# Minibinder design against a Lactobacillaceae iron-sulfur cluster biosynthesis family protein

Target sequence: MDIKITFDSEAAEILKNKKAANEAILLDLDDGVGMFSKVGQCSLDTSFRILLVEKDIDFKSDYSVEIDSNIDPIYIKASSDYIFTENITFRVRPNSQTLQMSSSAGLIDGTVNVEHIKKEEV

Starting binder: DDEEFKEILREAEEILNYFFKKGVITDKQIIIFFKFVIRFYENNGGDPEAVKNFAERMFKKLEKKEKKLQ

The two are predicted to dock like this:
């Protein structure tokens, strides 16, 4: 994957404060399918999520594509790979802990939440 | 601009159906494509040209995948 994801200093600090050393970072577009999907929800307006997942959970069965970043590697679903055509930058929404996801083409998602995935939920 | 956006979606559907019939993408990936571009269109002030350019880059990635299957 030639694409790189860059978190600006504020966004990186938020992830540093939320992420445990034994967690990996996933970038997920929840379309109602996959191991971390919120099953049973009909969503016409799907948003990206950053998922913090313990490294000993077998997330790579679904999230098998690795993208380079300025912090930790970011994992995505193989089915989503073709959507990632340009470098991505994350910034913090003003006066919030919510991230904004952009590329040179524009704003991709203005409300990206960071969520922890617990072992009991898998 | 909404009419131009709808035309882009119709053209994209034809292209995605081509890749689906060739086994390059699944119906789930078609759903993801449309959710993504609709969201992108809304986030960028309803700019059809921006959507068209983004879609074309995605189609180029799918073309590369098709060539590998041959």
């Amino acid at each position: 994957m030639d694409i790189k994801i860059t978190f600006d200093s504020e966004a990186a600090e938020i992830l540093k404060n939320k992420k445990a050393a034994n967690e990996a970072i996933l970038l997920d577009l929840d379309d109602g399918v996959g191991m971390f999907s919120k099953v049973g929800q009909c969503s016409l307006d799907t948003s990206f999520r950053i998922l913090l997942v313990e490294k000993d959970i077998d997330f790579k069965s679904d999230y098998s594509v690795e993208i380079d970043s300025n912090i930790d590697p970011i994992y995505i679903k193989a089915s989503s790979d073709y959507i990632f055509t340009e470098n991505i930058t994350f910034r913090v929404r003003p006066n919030s802990q919510t991230l904004q996801m952009s590329s040179s083409a524009g704003l991709i998602d203005g409300t990206v939440n960071v969520e922890h995935i617990k072992k009991e939920e898998v | 601009d909404d009419e131009e956006f709808k035309e882009i979606l119709r053209e994209a559907e034809e292209i995605l159906n081509y890749f689906f019939k060739k086994g390059v993408i699944t119906d789930k990936q078609i759903i993801i494509f449309f959710k993504f571009v609709i969201r992108f269109y809304e986030n960028n002030g309803g700019d059809p040209e921006a959507v068209k350019n983004f879609a074309e880059r995605m189609f180029k990635k799918l073309e590369k995948k098709e060539k590998k299957l041959q």

All structures and effects on binding described here are computed predictions, not laboratory measurements.

## The surface around target Y82

Round 1 tries I32V/K61H on the starting binder. Binder I32, on helix 2, rests against target D31 and I83. Binder K61, on helix 3, forms a salt bridge with target D81, hydrogen bonds to the D81 and F84 backbone, and touches Y82 and T85. Predicted binding is essentially unchanged, so the starting binder remains the current lead. V32 keeps only target D31, and H61 only target Y82. A new salt bridge from binder K65 to target D81 may offset the losses.

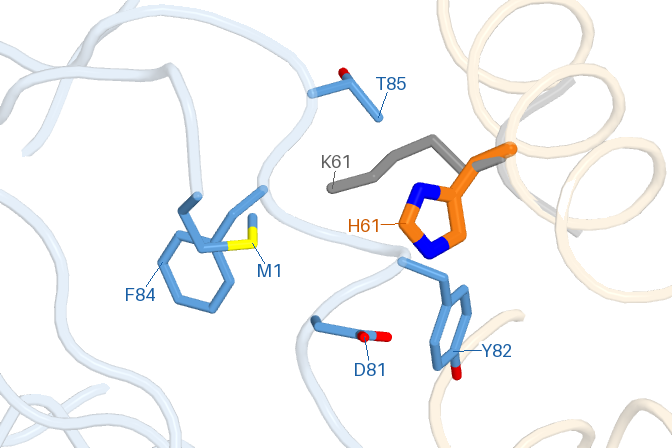
K61H near target D81, Y82, F84 and T85, with the old side chain gray, the new one orange and target residues blue. In every panel, a dashed line is a polar contact in that particular model; the text counts only contacts that most of the models share.

Round 2 tests Q29L/F54L. Binder Q29, on helix 2, touches target S79 and Y82 and hydrogen bonds to both, while F54, on helix 3, meets target A105. Expected affinity stays about level, and neither swap is kept. L29 loses the bond to target S79 but retains its backbone bond to Y82, and L54 only grazes target T85. The lost contacts appear dispensable here.

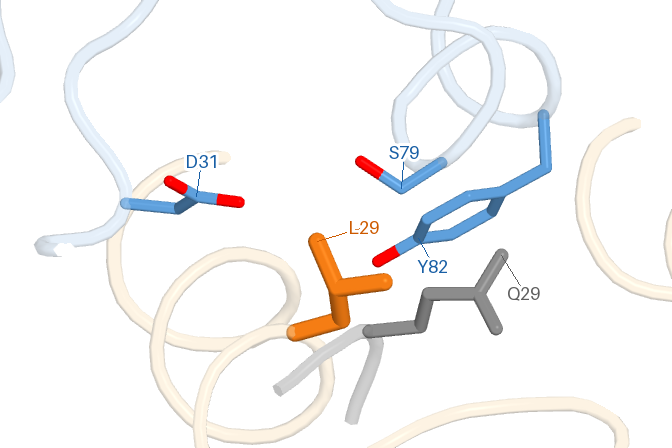
Q29L beside target D31, S79 and Y82.

Round 3, K61P/L62K, replaces the lysine paired with target D81 and the adjacent leucine lying against target Y82. Predicted binding is sharply reduced, and the pair is dropped. No reliable bound arrangement emerges. Proline may distort helix 3, and lysine is probably a poor substitute for leucine's nonpolar surface.

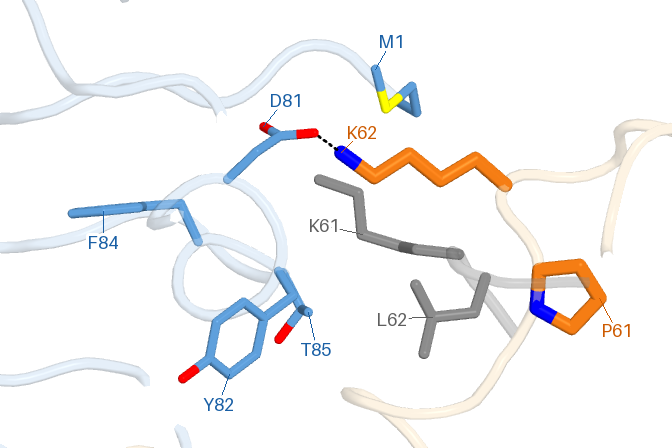
K61P/L62K near target D81, Y82, F84 and T85.

## The edge at target I83, T85 and E86

Round 4 combines I32V/R57L. Binder I32 touches target D31 and I83, while R57, on helix 3, lies against target T85 and E86 and forms a salt bridge with the latter. The pair is expected to enhance affinity and becomes the current lead. L57 keeps both neighbors without the salt bridge, and V32 only brushes target L29, D31, Y82 and I83. These lighter contacts do not explain the gain.

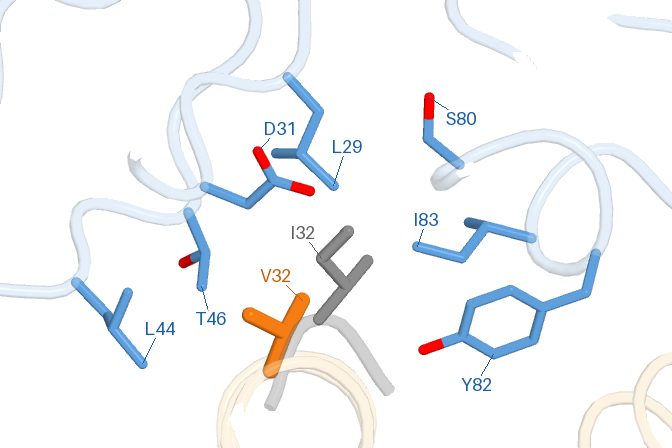
I32V among target L29, D31, Y82 and I83.

In round 5, L57E/L62A replaces the binder leucines that touch target T85 and E86, and target Y82, respectively. This is predicted to weaken binding greatly and is not kept. E57 touches only target T85, A62 scarcely reaches target Y82, and binder Q29 loses its hydrogen bonds. Repulsion from target E86 and poorer cover for the tyrosine could both contribute.

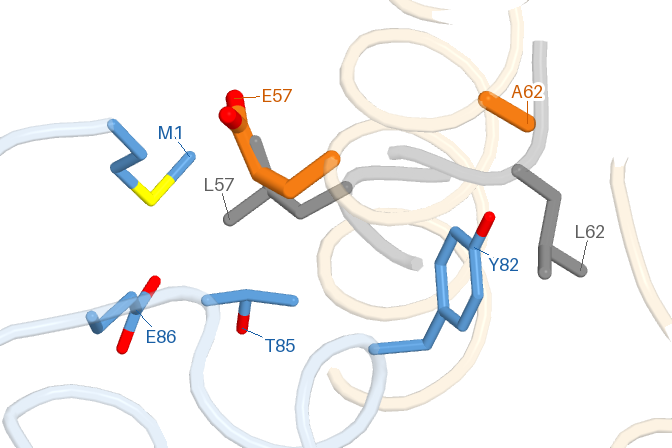
L57E/L62A beside target Y82, T85 and E86.

## Target A105 to I108 and the stretch from S79 to E86

Round 6 introduces N43H/L62E. Binder N43, on helix 2, contacts target L107, and binder L62 contacts target Y82. Expected affinity falls steeply, so the current lead stands. The binder cannot be placed with confidence, though a charge against the tyrosine ring is a plausible cause.

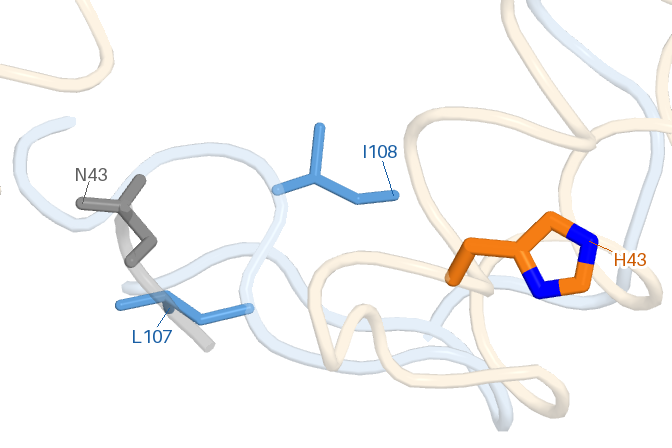
N43H, overlaid on the earlier design's pose, near target L107 and I108.

Round 7 makes two helix 2 swaps, Q29N/F40D. Binder Q29 hydrogen bonds to target S79 and Y82, while F40 covers target A105, G106 and L107. Predicted binding is much reduced, and both are discarded. With no dependable complex to inspect, one likely reason is the cost of burying aspartate where an aromatic ring sat.

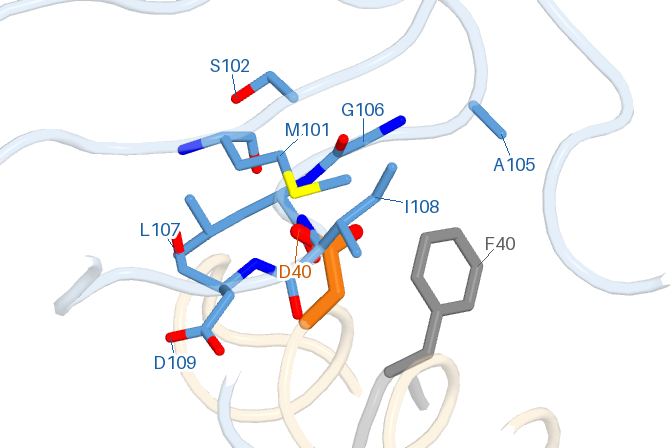
F40D, overlaid on the earlier design's pose, near target A105, G106 and L107.

Round 8 tries F33E/K61D. Binder F33, on helix 2, leans on target Y82, and K61 bonds to target D81 and F84. The swaps are expected to reduce affinity severely and are set aside. The bound geometry is uncertain, but D61 could repel target D81, and E33 removes an aromatic partner for target Y82.

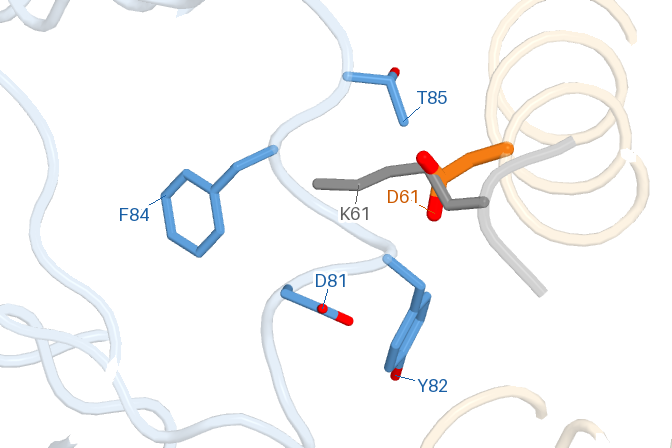
K61D with target D81, Y82, F84 and T85.

Round 9 tests N44D/L62H. Binder N44, in a loop, touches target G106 and hydrogen bonds to the L107 backbone, while binder L62 sits against target Y82. A large drop in predicted binding leaves the current lead in place. No trustworthy pose results. Aspartate lacks asparagine's hydrogen bond donor, and histidine may be too polar to replace leucine.

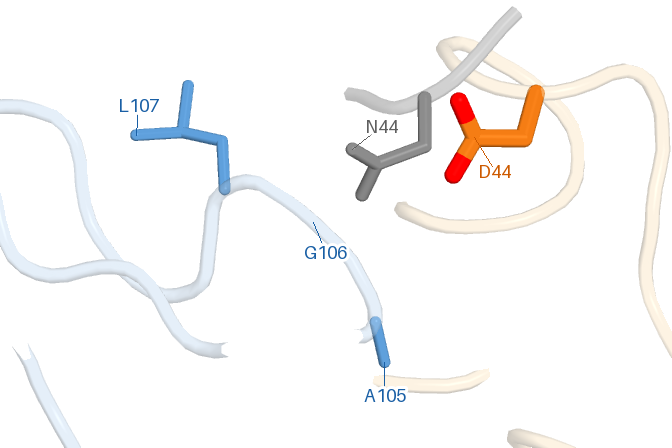
N44D, overlaid on the earlier design's pose, beside target A105, G106 and L107.

Round 10, F33M/L57I, alters the binder's contacts with target Y82 and with target T85 and E86, respectively. Predicted binding is greatly reduced, and the pair is dropped. Both new residues keep those partners, but binder M58 loses target I83 and T85. The altered side chain shapes may disturb the surrounding fit.

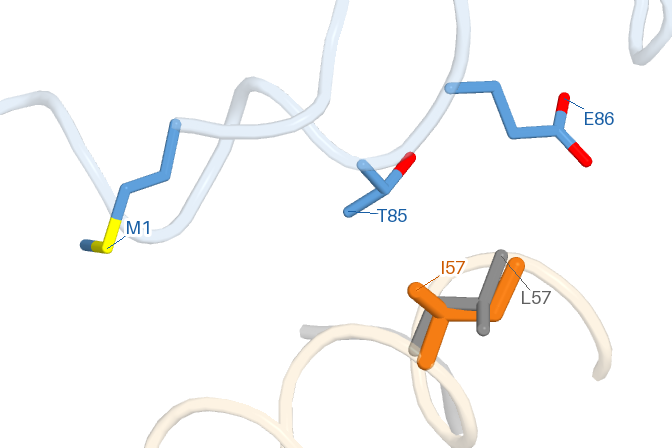
L57I next to target T85 and E86.

## The region around target T46 and F48

Round 11 brings in F36L/N44Y. Binder F36, on helix 2, nestles against target F48, I83 and I108, and N44 meets target G106 and L107. The pair is predicted to weaken binding substantially and is not retained. The complex is too uncertain to read. Leucine may underfill the hydrophobic patch, while tyrosine may crowd the loop contact.

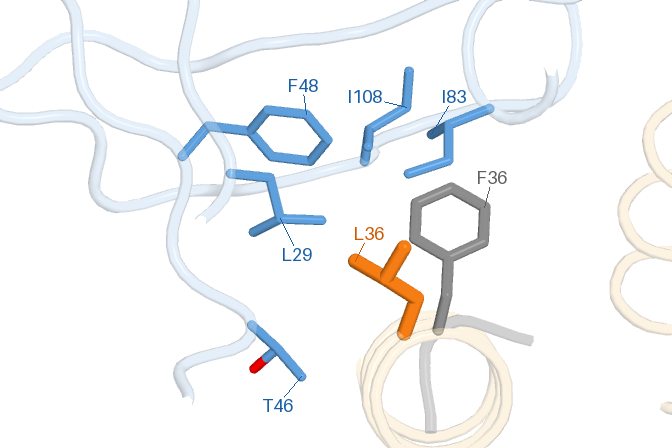
F36L among target F48, I83 and I108.

Round 12 tries K35I/L57N. Binder K35, on helix 2, touches target T46 and hydrogen bonds to the L44 backbone, while L57 rests on target T85 and E86. Expected affinity is far lower, so the current lead stays. No convincing pose is found. Isoleucine's side chain cannot donate a hydrogen bond, and asparagine offers less nonpolar surface than leucine, so either could be responsible.

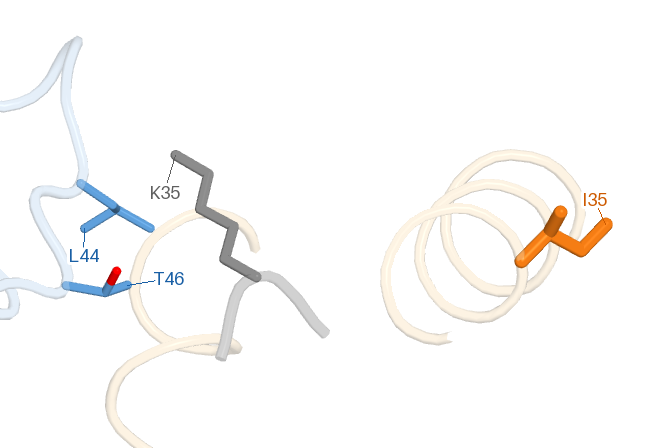
K35I, overlaid on the earlier design's pose, by target L44 and T46.

Round 13 tests R39K/G45E. In the current lead, R39 on helix 2 hydrogen bonds to target T46, and binder loop residue G45 has no stable target contact. Predicted binding is improved, and both swaps carry forward. K39 hydrogen bonds to target S47 and forms a salt bridge with target D109, while binder Q29 again rests against target S79. The shorter lysine may suit this polar site, although binder E45, still without a steady contact, could help indirectly.

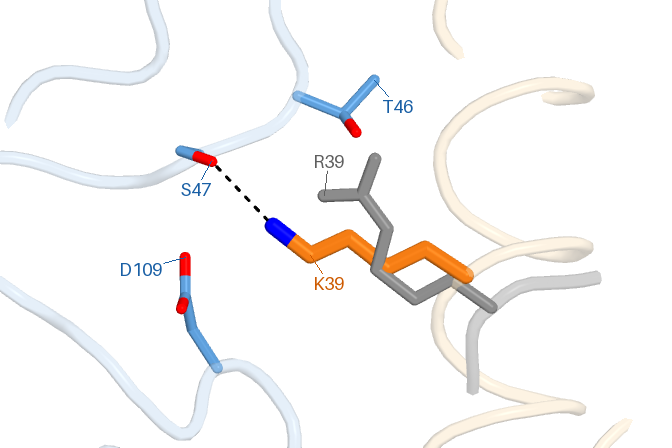
R39K with target T46, S47 and D109.

## The flanks near target A105, D31 and D81

Round 14 makes two helix 3 swaps, A50I/L57I. Binder A50 grazes target A105, and L57 touches target T85 and E86. Predicted binding is about the same, and neither is adopted. I50 settles against target A105 as binder F40 trades that contact for target I108. I57 keeps the leucine's partners. Its tolerance here points toward F33M as the problem in round 10, though the backgrounds differ.

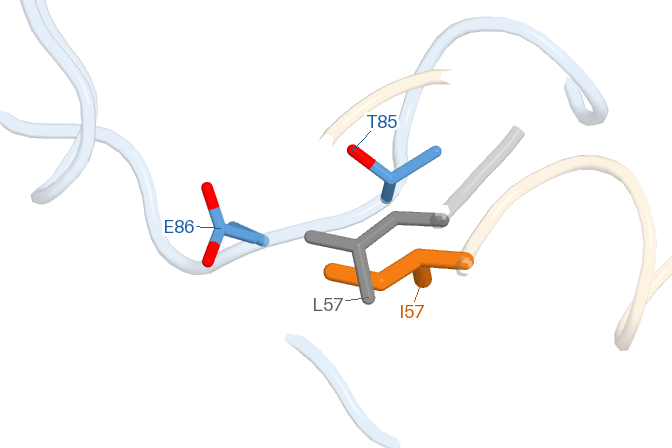
L57I beside target T85 and E86.

Round 15 introduces T26S/K28H. Binder T26 sits in a loop without a lasting target contact, and K28, on helix 2, touches target V33. The pair is predicted to strengthen binding and joins the current lead. H28 keeps target V33 and adds a hydrogen bond to target D31, S26 gains no partner, and binder K39 loses its bond to target S47. The histidine's bond may explain the gain, but neither swap is tested alone.

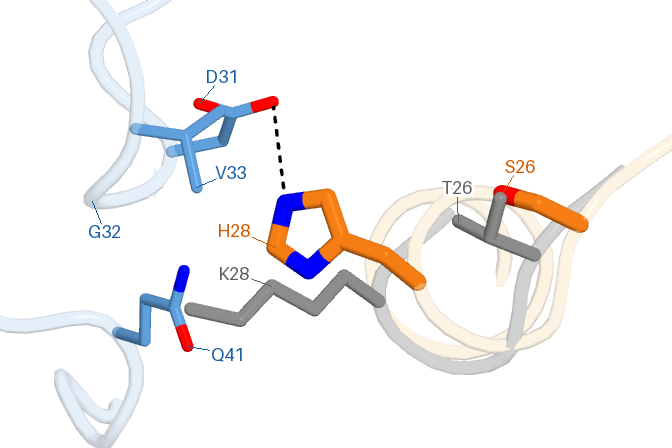
T26S/K28H near target D31, G32, V33 and Q41.

Round 16 tries V37L/K61H. Binder V37, on helix 2, has no regular target partner, while K61 engages target D81, Y82 and F84. The swaps are expected to reduce affinity markedly and are discarded. H61 hydrogen bonds to target D81 but loses the salt bridge and the F84 bond. Binder K65 picks up target D81, as in round 1. Since K61H is tolerated in that round, the cause may be the changed background or the larger L37, which stays off the target but could shift the binder's helices.

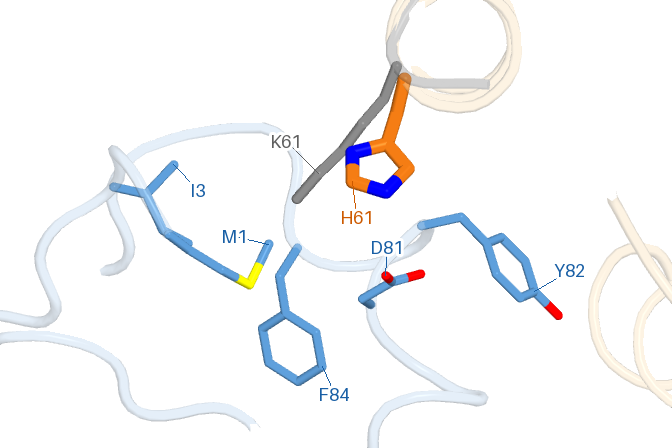
K61H beside target D81, Y82 and F84.

## The whole interface

The best design is the one from round 15, carrying T26S/K28H/I32V/R39K/G45E/R57L. Its predicted binding is greatly improved over the start, and its interface is modelled with confidence.

Final binder: DDEEFKEILREAEEILNYFFKKGVISDHQIIVFFKFVIKFYENNEGDPEAVKNFAELMFKKLEKKEKKLQ

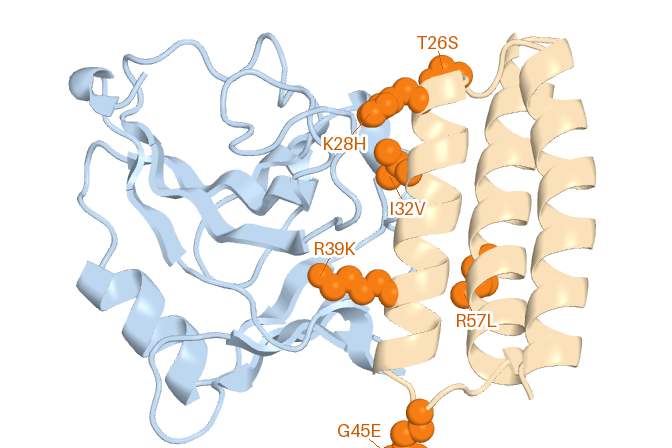
The final complex, with the target pale blue, the binder pale orange and side chains that differ from the start as orange spheres.

Because swaps come in pairs, preferences at single positions are inferences. The predictions favor an aromatic face on binder helix 2: F33 against target Y82, F36 against target F48, I83 and I108, and F40 across target A105 to L107. On helix 3, they favor nonpolar side chains, with M58 and L62 against target Y82 and L57 beside target T85 and E86.

Around this core, they favor hydrogen bond donors and positive charges. Binder H28 meets target D31, binder K61 pairs with target D81, and binder K35, K39, N43 and N44 bond to the target backbone. Binder positions 29, 32, 50 and 54 appear more forgiving.

The predictions disfavor acidic residues at binder positions 33, 40, 44, 57 and 61, proline within helix 3, and small or polar replacements for binder L62. Even nonpolar substitutes for binder F33 and F36 call for caution.